Researcher: How does this starting minibinder sit on its target, a DUF1064 domain-containing protein from Bacillota?

Target: MSAEYEQHRYTLLPKFVYNNSTVRAITYLPDFVGDGFVIECKGFATDSWANREKLFKYYLSLNEPDTKFYLVKNKKQVDELINKLKS

Starting design: SSGMSNTDIVFEILKYIIMARLAFRGNGNPRLARRLLRQAASLARKLRRRAPDDEEMQELARKLSRQVEYILREIRESEQQ

Modeller: All structures and binding effects here are predictions; no binder has been made or tested. The binder's first helix lies across target strand residues Phe32, Ile39 and Cys41 and helix residues Val78, Ile82 and Leu85. Its third helix meets the target's N-terminal loop around Tyr5.

Researcher: Binder Arg21 touches target Asp31 and Cys41, hydrogen-bonding to the Asp31 backbone. Which way does binding move with R21K?

Modeller: Predicted binding stays about level. Lysine loses that bond but gains a hydrogen bond to target Tyr5 and a salt bridge to Glu6, apparently an even trade. The starting sequence remains the working design.

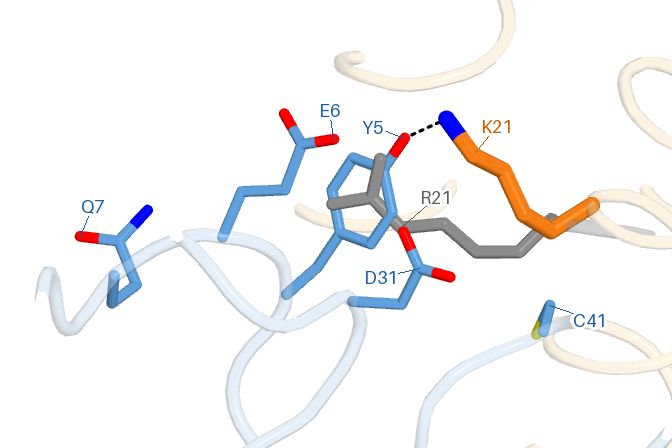
R21K near target Tyr5, Glu6, Asp31 and Cys41, with the old side chain gray, the new one orange and target residues blue. In every panel, a dashed line is a polar contact in that particular model; only those that persist from model to model count as bonds in the text.

Researcher: Binder Leu22 rests against target Cys41, Val72, Lys73 and Asn74. Would you expect L22N to bind less well?

Modeller: Yes, far weaker binding is expected, with no reliable placement on the target. Polar asparagine probably cannot replace leucine's hydrophobic packing.

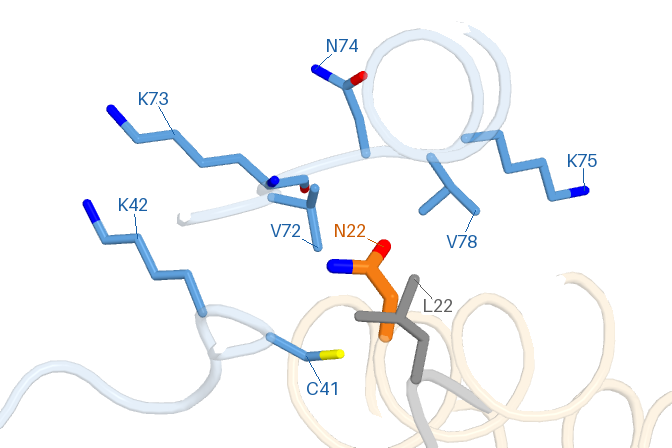
L22N near target Cys41, Val72, Lys73 and Asn74.

Researcher: Is the binder better or worse with F11M and L22F? Its Phe11 lies against target Leu85 and Lys86, and Leu22 sits as before.

Modeller: Much worse, by prediction, and the binding geometry becomes uncertain. A ring may crowd position 22, or methionine may cover less surface at 11; this candidate cannot separate them.

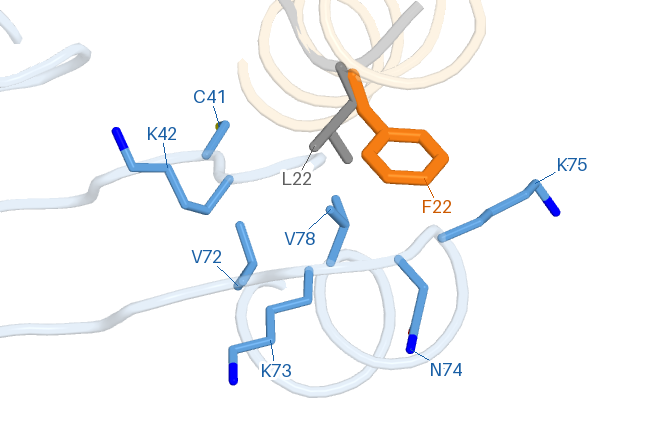
L22F near target Cys41, Val72 and Lys73.

Researcher: Binder Met19 touches target Lys75 and Val78, while Gln67 touches Glu6 and hydrogen-bonds to the Tyr5 backbone. Where do M19A and Q67K take binding?

Modeller: Downward, in the prediction. Alanine loses steady contact, Lys67 shifts to target Phe32, and binder Asp8 loses its salt bridge to target Lys86. Any of these losses could contribute.

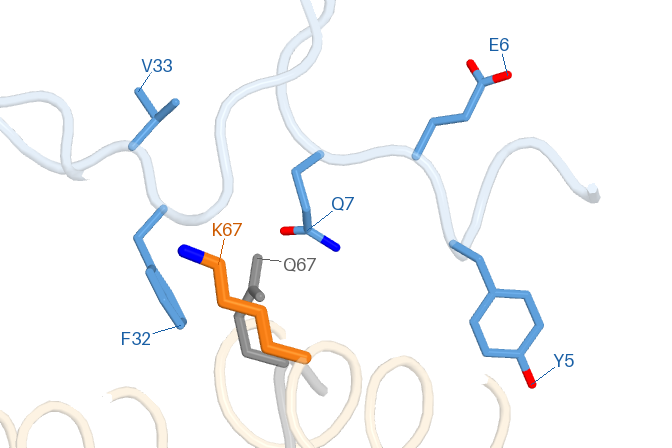
Q67K near target Tyr5, Glu6 and Phe32.

Researcher: Would L22W with Q67L, replacing the binder's leucine by target Val72 and its glutamine by target Tyr5, weaken binding?

Modeller: Yes, a large drop is predicted, and no convincing complex forms. Tryptophan may be too bulky, though Gln67's hydrogen bond is also removed. The working design keeps both original residues.

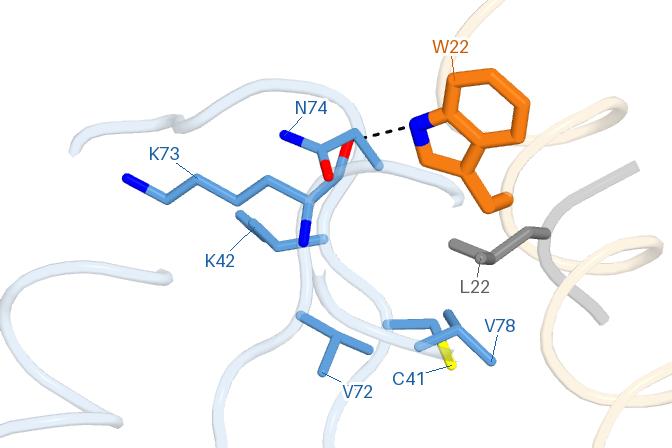
L22W near target Cys41, Val72 and Lys73.

Researcher: Does F11I alone, replacing the ring against target Leu85 and Lys86, make a better or worse binder?

Modeller: A worse one, as modelled. Isoleucine keeps those neighbours and adds target Ile82, but binder Leu14 loses Ile82, and target Lys86 switches from binder Asp8 to Glu12. The flat ring probably seats this end of the helix better.

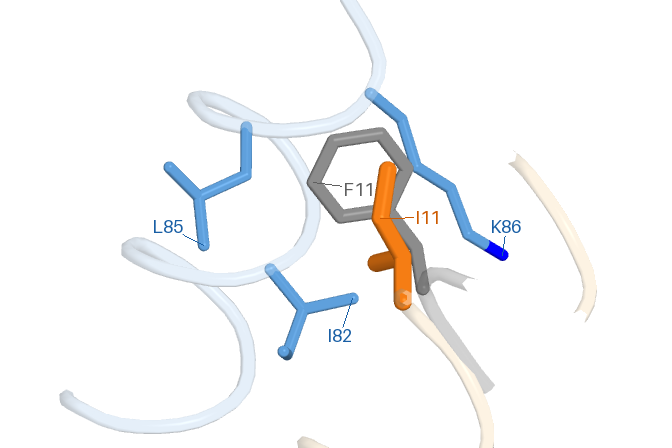
F11I near target Ile82, Leu85 and Lys86.

Researcher: Binder Ile18 sits against target Ile39, Cys41 and Val78, and Arg21 against Asp31 and Cys41. Which way does binding go with I18M and R21Y?

Modeller: Upward, by prediction. Met18 keeps those contacts and extends to target Leu81 and Ile82, while Tyr21 holds its neighbours without the backbone bond. Flexible methionine may fill the groove between strands and helix better, though neither replacement is isolated. Both enter the working design.

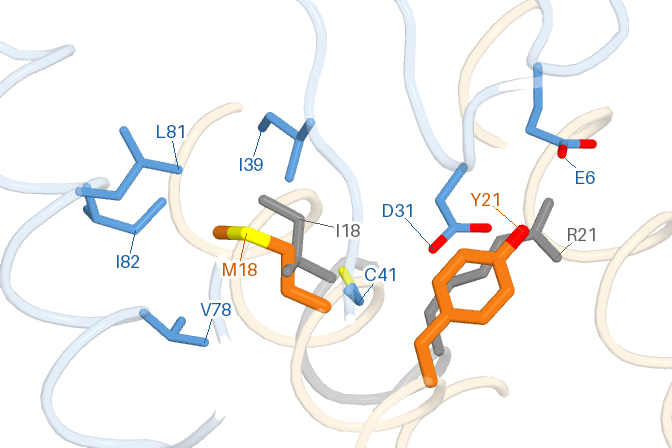
I18M and R21Y near target Asp31, Ile39, Cys41, Leu81 and Ile82.

Researcher: Binder Met18 now occupies that groove, and Met19 touches target Lys75 and Val78. Should M18K with M19L bind less well?

Modeller: Yes, far weaker binding is anticipated, with no trustworthy placement. Burying lysine's charge among hydrophobic side chains is the likelier cause, since leucine keeps position 19 nonpolar.

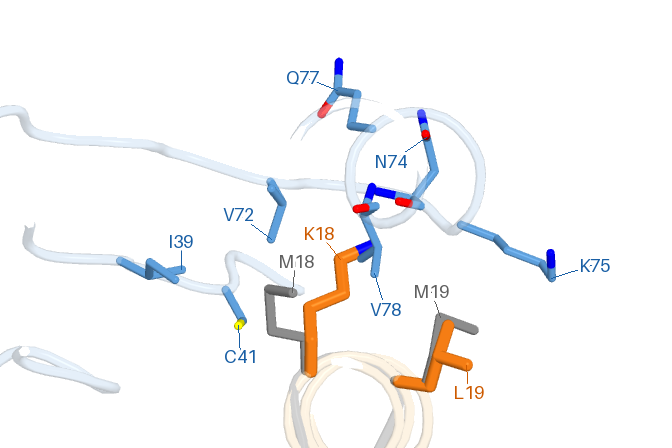
M18K and M19L, overlaid on the working design's pose, near target Ile39, Cys41, Lys75 and Val78.

Researcher: Binder Ile17 has no consistent target contact in the working design. Is I17L better or worse?

Modeller: Better, in the prediction. Leucine reaches target Phe32, perhaps because it branches farther from the backbone, and it generally suits helices too. Binder Lys63 gains a salt bridge to target Glu4, while binder Lys15 loses one to Asp79. Leu17 is carried forward.

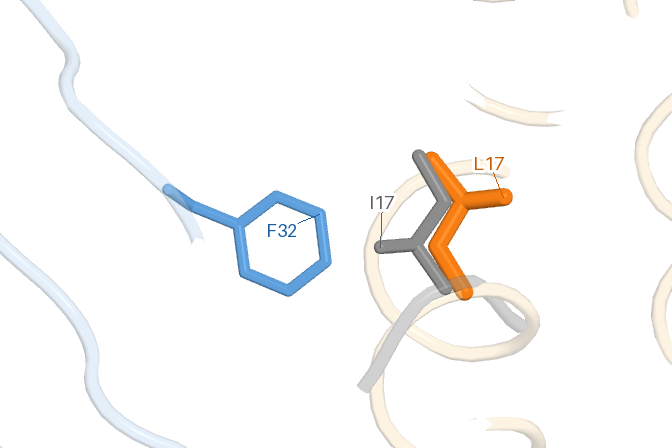
I17L beside target Phe32.

Researcher: Binder Leu17 touches target Phe32, and Arg73 has no steady partner. How does binding move with L17V and R73M?

Modeller: Predicted binding falls. Valine still touches Phe32 and Met73 stays out of contact, but the salt bridges to target Lys86 and Glu4 disappear. Shorter valine may pack less snugly, although R73M could contribute.

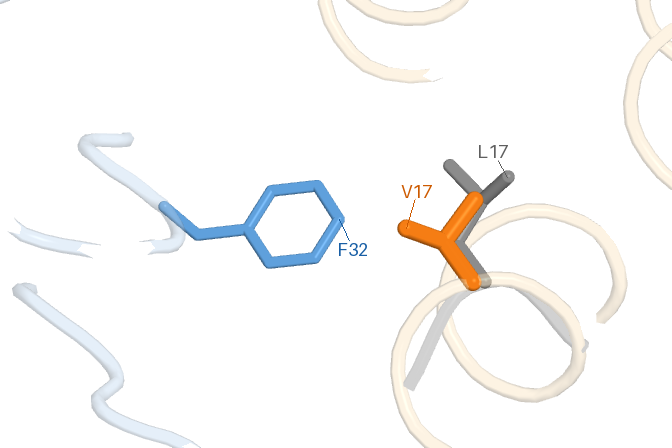
L17V beside target Phe32.

Researcher: Binder Leu14 touches target Phe32 and Ile82. Binder Arg25 pairs with target Asp31, hydrogen-bonds to the Cys41 backbone and touches Lys42. Would L14F with R25N bind less well?

Modeller: Yes, weaker binding is expected. Phe14 adds target Tyr5, Phe37, Ile39 and Leu85, but Asn25 only grazes Cys41. Losing arginine's polar contacts may outweigh the extra packing, or the ring may crowd its site.

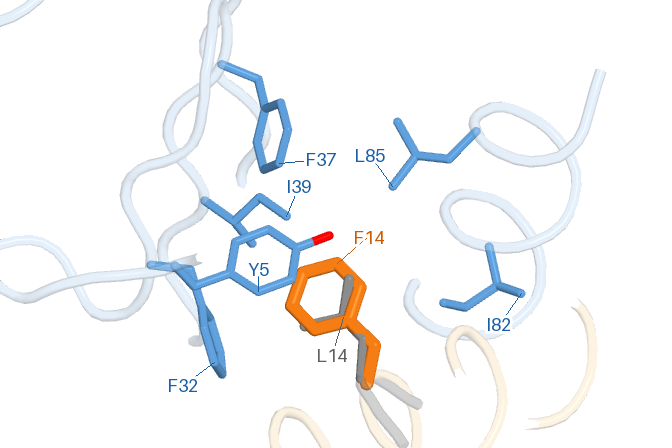
L14F near target Tyr5, Phe32, Phe37, Ile39, Ile82 and Leu85.

Researcher: Binder Gly26 brushes target Lys42, and Glu77 has no regular contact. Do G26A and E77A help or hurt?

Modeller: Neither; predicted binding is comparable. Ala26 just skims target Lys42 and Gly43, and Ala77 stays clear, so both seem peripheral. The working design is unchanged.

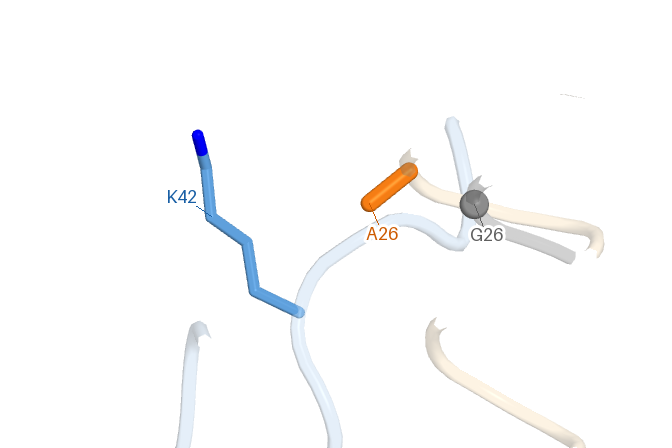
G26A beside target Lys42.

Researcher: Binder Leu17 and Gln67 both touch target Phe32, and Gln67 now hydrogen-bonds to the Asp31 backbone. Which direction does binding take with L17Y and Q67L?

Modeller: Downward, as computed. Both still touch Phe32, Tyr17 takes over the backbone bond, and Leu67 adds target Tyr5. Binder Asp8 again loses target Lys86, so the bulkier tyrosine may shift the helix, but the cause is unresolved.

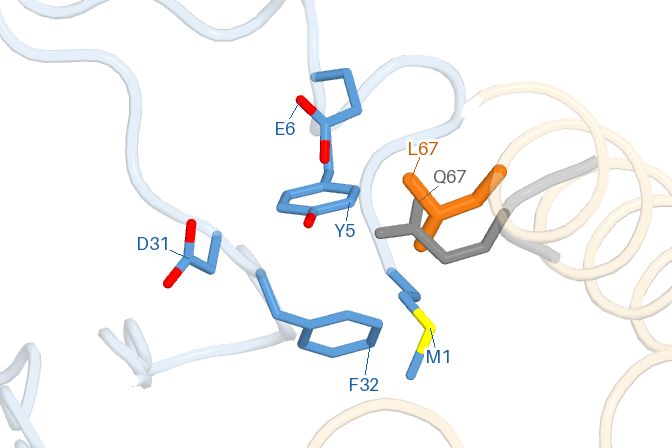
Q67L near target Tyr5, Asp31 and Phe32.

Researcher: Binder Glu55 makes no lasting contact, and Tyr70 grazes target Leu29. Would you anticipate weaker binding from E55P with Y70H?

Modeller: No, comparable binding is anticipated. His70 hydrogen-bonds to target Gln7, perhaps too exposed a bond to matter much. Pro55 stays off the target, near the start of its helix, where proline is often tolerated. Neither is kept.

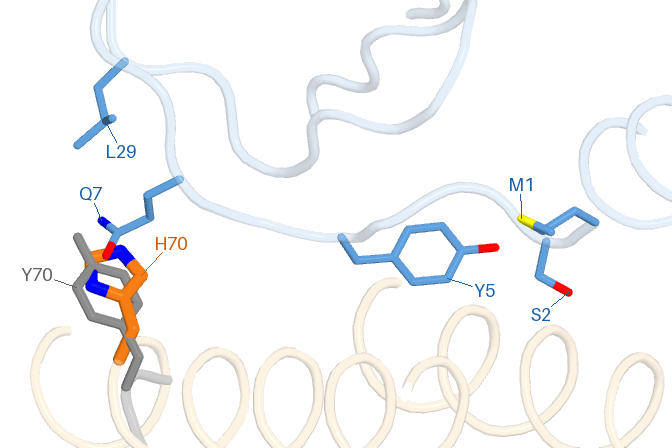
Y70H near target Gln7 and Leu29.

Researcher: Binder Lys15 lies against target Ile82. Does K15R give a better or worse binder?

Modeller: A much worse one, by prediction, with no dependable docked position. The charge is unchanged, and the contacts do not explain so large a drop.

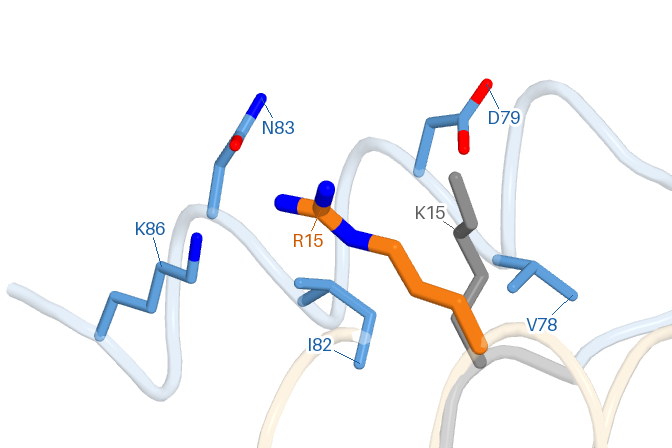
K15R, overlaid on the working design's pose, near target Asp79, Ile82 and Lys86.

Researcher: Binder Met19 touches target Lys75 and Val78, and Tyr21 touches Asp31, Phe32 and Cys41. Where does binding go with M19L and Y21K?

Modeller: Predicted binding rises, and both are kept. Each retains its neighbours, Lys21 adds a salt bridge to target Asp31, and binder Leu14 gains target Phe37, though the bridge to Glu4 goes. The new charge pair may help, but lysine here made little difference in the starting design, so the credit is uncertain. Leu19's presence also points to Lys18 as the earlier problem.

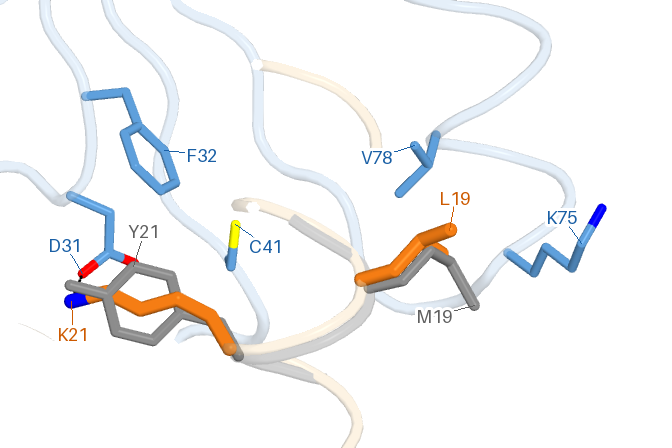
M19L and Y21K near target Asp31, Phe32, Cys41, Lys75 and Val78.

Researcher: Which design is best overall?

Modeller: This one, carrying I17L, I18M, M19L and R21K. It is predicted to bind far better than the start, with a confidently modelled interface.

Final design: SSGMSNTDIVFEILKYLMLAKLAFRGNGNPRLARRLLRQAASLARKLRRRAPDDEEMQELARKLSRQVEYILREIRESEQQ

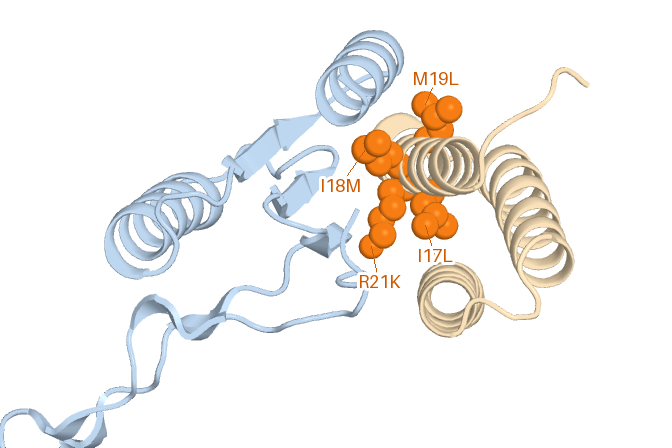
The final complex, with the target pale blue, the binder pale orange and side chains that differ from the start as orange spheres.

Researcher: What does this target want from a binder?

Modeller: The predictions favor a hydrophobic face on the binder's first helix: Phe11 against target Leu85, Leu14 and Leu17 against Phe32, Met18 between Ile39 and Ile82, Leu19 on Val78, and Leu22 by Cys41. Around it, they favor binder Lys21 and Arg25 pairing with target Asp31, Asp8 pairing with target Lys86, and lysine kept at binder position 15. The third helix adds packing against target Tyr5.

They disfavor asparagine at binder position 22, isoleucine at 11 and arginine at 15. On evidence from paired replacements only, they also argue against aromatic rings at 22, charge at 18, valine or tyrosine at 17, and short side chains at 19 or 25.